Researcher: What surface does this minibinder cover on Kushneria succinylglutamate desuccinylase?

The target is MSPSSTLETPEPALLMARELATIFDADREIAIAARTLTADLAASVDAQCRTARGWSIALEGAPEAALEAELRERLPVPEQAQALVEDVMGLARLMASMLEATELRLRLRLLEDTMCPRFHCDNVAVRLVTSWLGPGSEWLPEHALDRRGLGAPSSDKPAIVVDSTAIERLDTGDVALIKGSAWHGEGRGGLVHRSPALEPGQRRLMMSIDPL

The starting binder is MEEILEMFAELRKSKVELYKEIADEDIDDEELKEPIEDFLEQVEELLEEVEEEIEELEEEGGEDEEELKLAKKIKKAVEYMEAQFAKIYEYLN

Structure prediction before any mutation:
């Protein structure tokens, strides 16, 4: 009897759908599917990160063969990209099915520095984020923040962070759906989050997927 | 085209309710089979109607370009839903 692939083992796609479907709860601003990368995926990620410098890829399109081929061609090491490309396309198709996002914008970034340390709320309705390497995004629950501080800094604005002990962070490998202000309309709600700080010499490989 | 938009709105509502059942800790995997079957039947009905509409719009030519683009977008969205829930259904069986 196969030990871990028996009739009682849930399929990873079903498990991820269960966790991410909580985004449809009205009181939830973030849905998180925790995961550990498979050895094949981790190796594919490592291959793409063994570059002398960081890199950035931005693609748009339907999550079909053309987008997949373009992603593979743009990655630094196409011959070792298969597992990473499969992960990207699986997440993109999940967005398409859950959120009717038939056209998508993918952004993959190998970051060498902290990108945007200021807390903000996205303008889109929803965004998928994940980090295959390095720390995940940090976020605040509503009770720990003051939305009047969002946007460009000004002496007229209060601090965004009311309770810094409430800052939470996504783990490496986690897949999250994040509501932005367009989900609620009129600037209400939406997850307030920021890029994690990177230690000197640390790199982060992350992706965001936006519906178009 | 008005009928297709109404059917799509109902399907989107059904989709959200089905995902809520999938996320519900009190609903086990066996209980999901019938709701998924019902959803996939609704998908099939809409796909038949939207494919007929696309065929008609393509015969009428360029005056309906925006309607044709919308019908094709709806078809694609429904096909992604179909693929996802068919995969889930296979794993439940």
């Amino acid at each position: 009897m196969s030990p871990s692939s028996t009739l009682e083992t849930p399929e990873p796609a079903l498990l991820m759908a269960r966790e991410l479907a909580t985004i449809f709860d009205a009181d939830r601003e973030i849905a998180i599917a925790a995961r550990t990368l498979t050895a094949d995926l981790a190796a594919s990620v490592d291959a793409q990160c063994r570059t002398a410098r960081g890199w950035s890829i931005a693609l748009e399109g339907a999550p079909e063969a053309a987008l997949e081929a373009e992603l593979r061609e743009r990655l630094p090491v196409p011959e070792q990209a298969q597992a990473l490309v499969e992960d990207v396309m699986g997440l993109a198709r999940l967005m398409a099915s859950m959120l009717e996002a038939t056209e998508l914008r993918l952004r993959l970034r190998l970051l060498e520095d902290t990108m945007c340390p200021r807390f903000h709320c996205d303008n889109v309705a929803v965004r998928l984020v994940t980090s295959w390497l390095g720390p995940g995004s940090e976020w605040l629950p509503e009770h720990a923040l003051d939305r009047r501080g969002l946007g460009a800094p000004s002496s007229d604005k209060p601090a965004i962070v009311v309770d810094s002990t409430a800052i939470e962070r996504l783990d490496t490998g986690d897949v999250a759906l994040i509501k932005g202000s367009a989900w609620h309309g009129e600037g209400r709600g939406g997850l307030v989050h920021r890029s994690p700080a990177l230690e000197p010499g640390q790199r982060r490989l992350m992706m965001s997927i936006d519906p178009l | 085209m008005e009928e297709i938009l109404e059917m799509f709105a109902e399907l989107r509502k059904s989709k959200v309710e089905l995902y809520k059942e999938i996320a519900d800790e009190d609903i086990d995997d066996e209980e999901l089979k019938e709701p998924i079957e019902d959803f996939l039947e609704q998908v099939e009905e809409l796909l038949e109607e939207v494919e007929e509409e696309i065929e008609e719009l393509e015969e009428e030519g360029g005056e309906d370009e925006e309607e044709l683009k919308l019908a094709k977008k709806i078809k694609k969205a429904v096909e992604y839903m179909e693929a996802q829930f068919a995969k889930i259904y296979e794993y439940l069986n």

Modeller: It covers two helices and neighbouring loops, mainly using its own first and third helices. Target Leu14, Ala21, Phe24 and Met98 offer nonpolar surface, flanked by charged Arg18, Glu64 and Glu100. Every structure and outcome here is a computed prediction, not a laboratory measurement.

Researcher: What does F8L/K15Y do?

Modeller: It is predicted to diminish binding sharply, with no reliable pose. Binder Phe8 only grazes the target, but Lys15 hydrogen-bonds to target Met98's backbone and pairs with Glu100. Tyrosine lacks the charge for that pairing, a plausible cause.

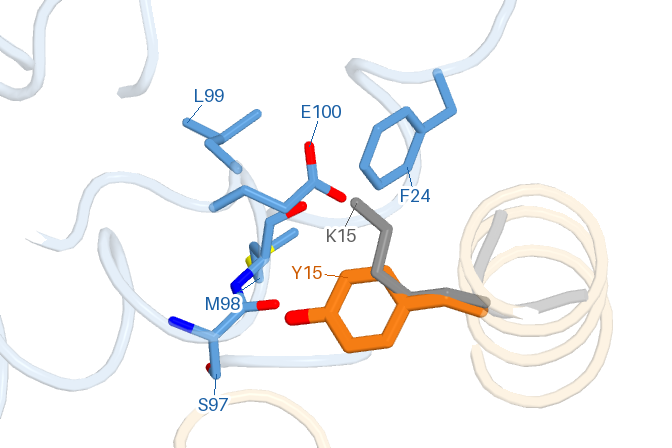
K15Y overlaid on the earlier pose near target Met98 and Glu100, with the old side chain gray, the new orange and target residues blue. Only one of the repeated predictions is pictured each time, with dashes for its possible hydrogen bonds; the discussion ignores those that don't recur across predictions.

Researcher: And F8L/A23E?

Modeller: Predicted binding diminishes greatly, and placement is uncertain. Glutamate may crowd target Arg18, Ala21 and Thr22, which binder Ala23 just brushes. However, both mutants share F8L, so it could be responsible.

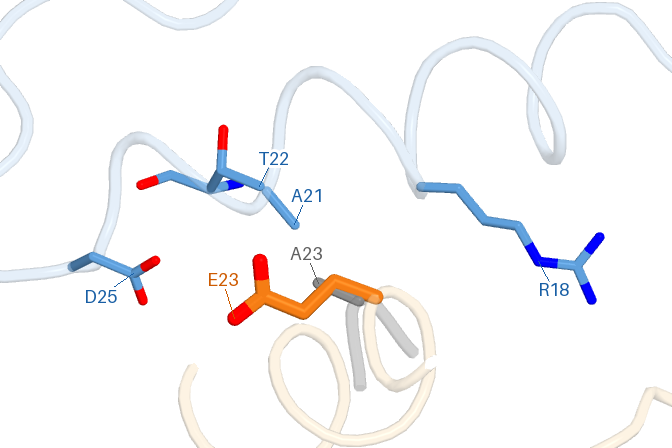
A23E beside target Arg18, Ala21 and Thr22.

Researcher: What about D26A/Q84I?

Modeller: This mutant is predicted to boost binding and becomes the baseline. In binder helix 3, Ile84 keeps glutamine's contact with target Ser97 and adds Leu94, plausibly a better hydrophobic match. Binder Tyr19 and Ile22 reach target Ala17, and Tyr19 hydrogen-bonds to Ser97. Loop position 26 makes no lasting contact, though its contribution cannot be separated.

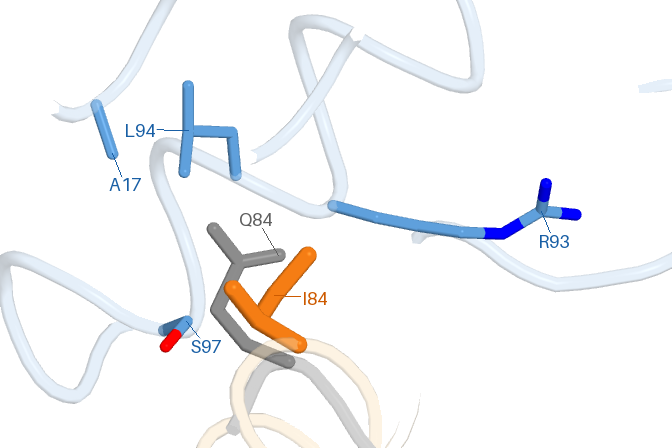
Q84I near target Leu94 and Ser97.

Researcher: How does A23D/Y80M fare?

Modeller: It is expected to diminish binding severely, leaving no dependable pose. Binder Ala23 rests against target Ala21, an awkward place for a charge. Binder Tyr80 covers target Pro63, Glu64, Ala96 and Thr102, and flexible methionine may replace its flat ring poorly.

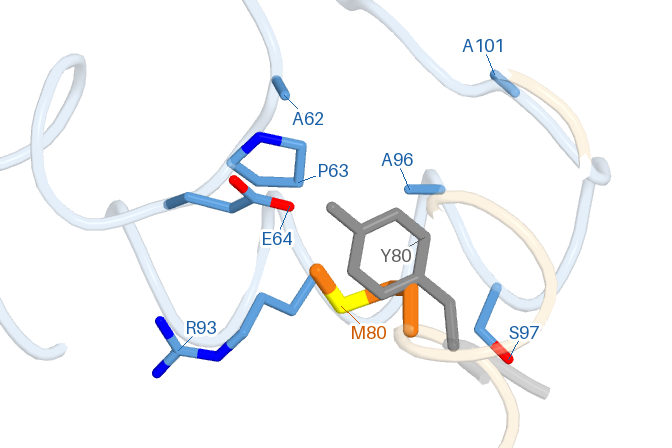
Y80M near target Pro63, Glu64 and Ala96.

Researcher: And A23I/K73N?

Modeller: Modelled binding diminishes steeply. Binder Ile23 meets target Arg18 and Thr22 instead of Ala21, while Asn73 nearly loses lysine's contact with Thr102. Binder Tyr19's hydrogen bond and Lys20's contact with target Phe24 disappear, suggesting that added bulk displaces helix 1.

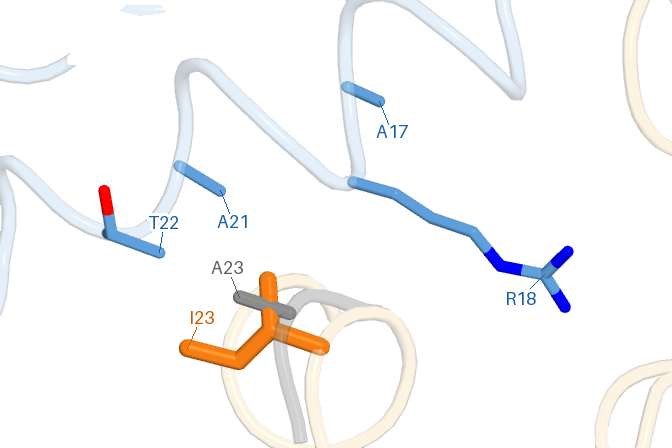
A23I beside target Arg18, Ala21 and Thr22.

Researcher: What happens with R12M/K76R?

Modeller: A large drop in binding is predicted. Binder Arg76 preserves the salt bridge to target Glu64 and adds contact with Ala62. Binder Met12 still touches target Glu100 but cannot form arginine's salt bridge, perhaps the costlier change.

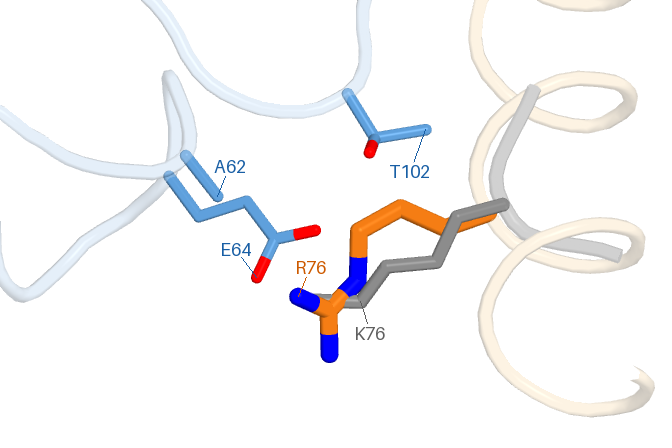
K76R near target Ala62, Glu64 and Thr102.

Researcher: What about K20D/I22K?

Modeller: The pair is predicted to diminish binding greatly, and no convincing pose emerges. Binder Lys20 lies against target Phe24, and Ile22 against Ala17 and Arg18. Aspartate lacks lysine's long hydrocarbon stem, while a lysine at 22 may repel Arg18.

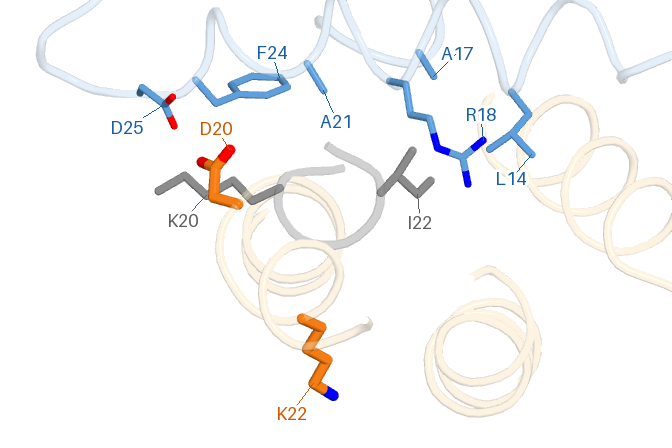
K20D/I22K overlaid on the earlier pose near target Ala17, Arg18 and Phe24.

Researcher: And R12L/K87Y?

Modeller: Binding is expected to diminish substantially. In helix 3, Tyr87 trades lysine's contact with target Glu11 for Pro10 and Ala13. Binder Leu12, like methionine, touches target Glu100 without a salt bridge, strengthening the case for a positive charge there.

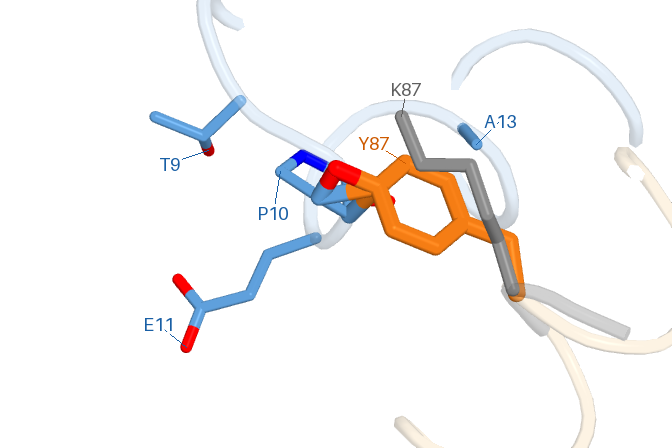
K87Y near target Pro10, Glu11 and Ala13.

Researcher: How about K76M/Y91P?

Modeller: The prediction is greatly diminished binding. Binder Met76 gives up the salt bridge to target Glu64. Replacing binder Tyr91 loses target Pro10 and Leu14, leaving only Glu11, and proline may also distort the end of helix 3.

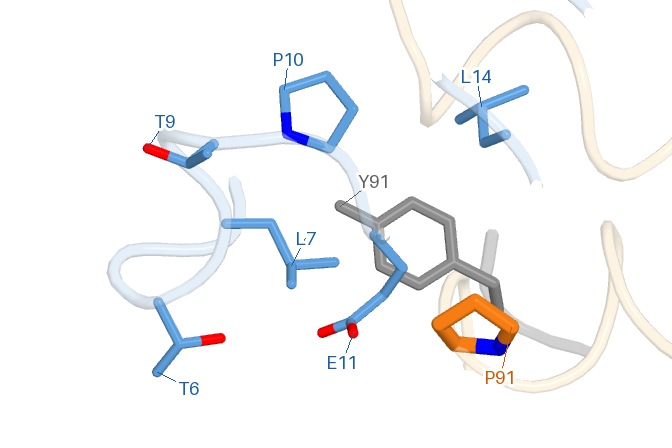
Y91P near target Pro10, Glu11 and Leu14.

Researcher: What does Y80H/I84R do?

Modeller: It diminishes predicted binding heavily. Binder His80 gains target Ser97 but loses Glu64 and Thr102. Binder Arg84 still meets target Leu94 and Ser97, yet brings charge to a partly hydrophobic spot. Either could explain why binder Tyr19 also loses its hydrogen bond.

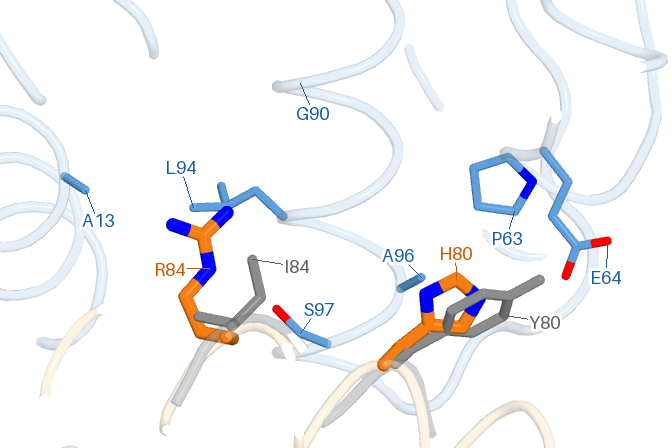
Y80H/I84R near target Pro63, Glu64, Leu94 and Ser97.

Researcher: And A23F/Y80L?

Modeller: Computed binding diminishes drastically, with no trustworthy pose. Phenylalanine may be too large where binder Ala23 meets target Ala21, and leucine may not span the target surface under binder Tyr80, from Pro63 to Thr102.

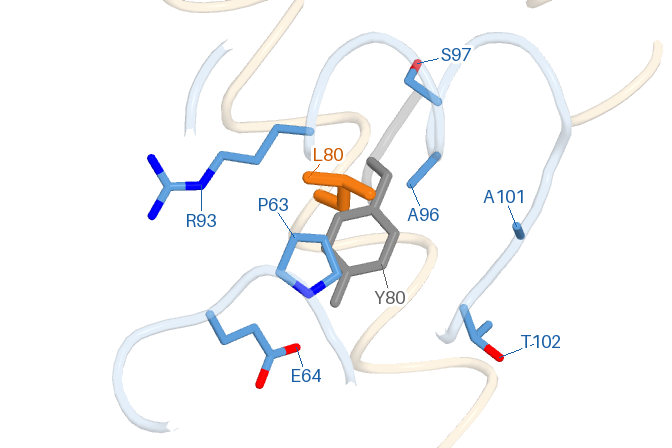
Y80L near target Pro63, Ala96 and Thr102.

Researcher: What about K87R/L92F?

Modeller: This one is predicted to diminish binding. Binder Arg87 gains a salt bridge to target Glu11, while position 92 only skims Leu14 with either side chain. Binder Ile22 and Ile88 lose target Ala17 and Ala13 respectively, so lost packing may outweigh an added ion pair.

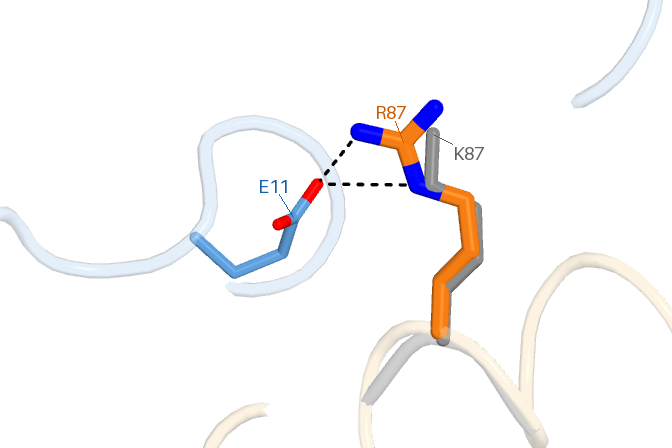
K87R beside target Glu11.

Researcher: And E60M/K87L?

Modeller: Expected binding diminishes. Position 60, in helix 2, has no stable target contact either way. Binder Leu87 moves from target Glu11 to Glu8 and Ala13, while binder Tyr19, Ile22 and Ile88 lose contacts with target alanines, which may be the cost.

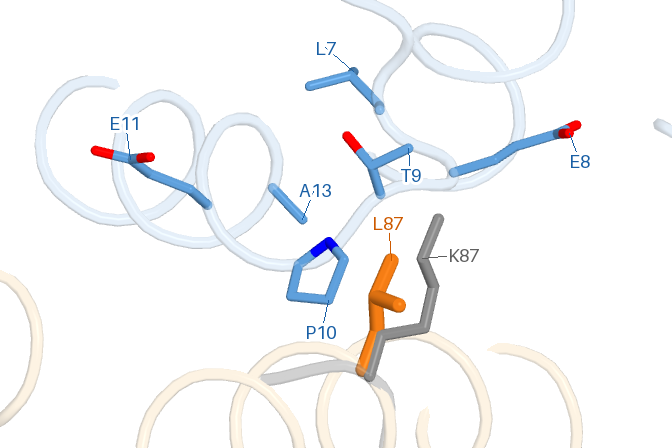
K87L near target Glu8, Glu11 and Ala13.

Researcher: How does V16T/Y80F fare?

Modeller: A boost in binding is predicted, making this the baseline. Binder Thr16, shaped like valine, stays against target Phe24. Binder Phe80 retains tyrosine's packing without the hydrogen bond to target Glu64, suggesting that the ring is what counts. Binder Tyr19 adds packing against target Ser97, but these small shifts do not clearly explain the gain.

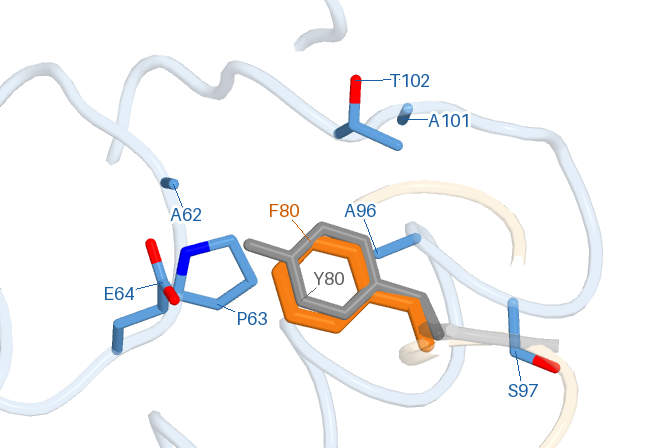
Y80F near target Pro63, Glu64, Ala96 and Thr102.

Researcher: What about M81I/K87L?

Modeller: Predicted binding is essentially unchanged, so the baseline stays. Binder position 81 switches from target Glu100 to Ser97, and Leu87 reaches Ala13 where lysine scarcely met Glu11. These gains may offset lost packing on target Ala17. Evidently K87L's outcome depends on the accompanying substitutions.

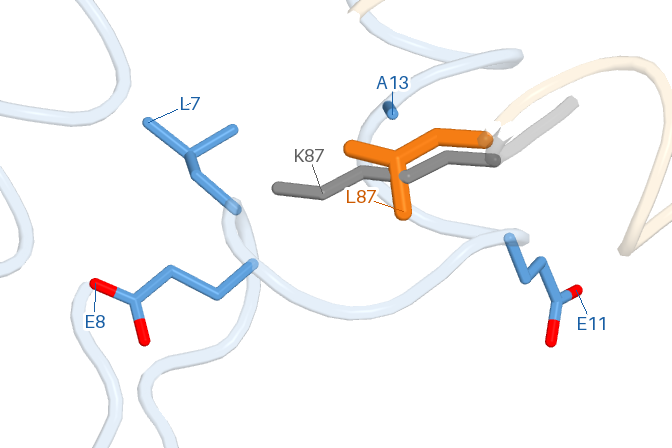
K87L near target Glu11 and Ala13.

Researcher: And Y19Q/F80I?

Modeller: Binding is predicted to diminish severely, with no credible pose. Binder Tyr19 spans target Ala17, Ala21, Phe24, Ser97 and Met98, while Phe80 covers the patch around Pro63. Glutamine and isoleucine probably cannot replace those broad rings, though their effects are not separated.

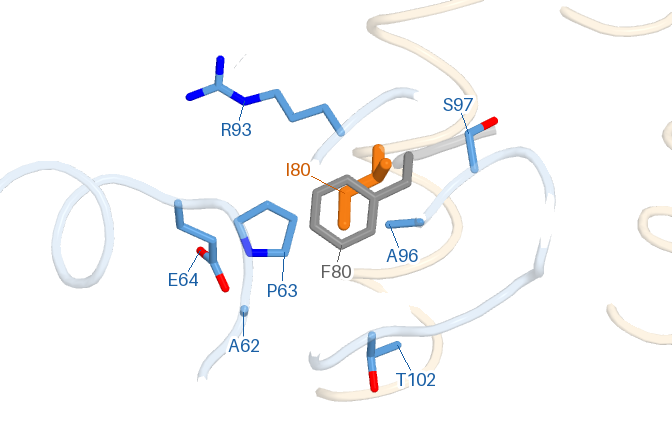
F80I near target Pro63, Ala96 and Thr102.

Researcher: What does F80Y/Y89D do?

Modeller: It leaves modelled binding about level, and the baseline is kept. Binder Tyr80 restores the hydrogen bond to target Glu64, while position 89 makes no persistent contact before or after. Either ring appears acceptable, so the earlier boost cannot simply be credited to removing the hydroxyl.

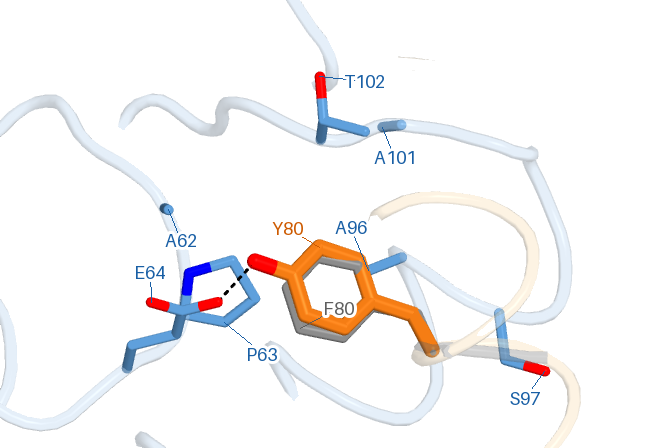
F80Y near target Pro63, Glu64, Ala96 and Thr102.

Researcher: Which design comes out best overall?

Modeller: The one carrying V16T/D26A/Y80F/Q84I, which has a confidently modelled interface and is predicted to bind better than the start.

Its sequence is MEEILEMFAELRKSKTELYKEIADEAIDDEELKEPIEDFLEQVEELLEEVEEEIEELEEEGGEDEEELKLAKKIKKAVEFMEAIFAKIYEYLN

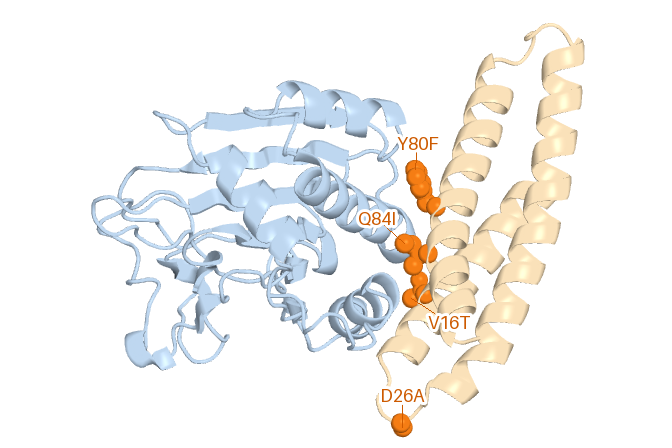
The final complex, with the target pale blue, the binder pale orange and side chains that differ from the start as orange spheres.

Researcher: What does this target want from a binder?

Modeller: Because substitutions come in pairs, individual preferences are inferences. The predictions favor aromatic rings at binder positions 19 and 80: tyrosine over target Phe24 and Met98, and phenylalanine or tyrosine over Pro63 and Ala96. They favor isoleucine at 84 against target Leu94, supported by binder Ile22 on Ala17, and Ile88 and Tyr91 on Leu14. Binder Thr16 and Lys20 complete the packing around target Phe24.

Around that core, they favor positive side chains at binder positions 12 and 15 for target Glu100, and at 76 for Glu64. Binder Asp29 pairs with target Arg18, though it is never varied. The predictions lean toward keeping a small alanine at 23, and away from charge at 22 or 84, proline at 91, and trading established packing for new contacts at the edge.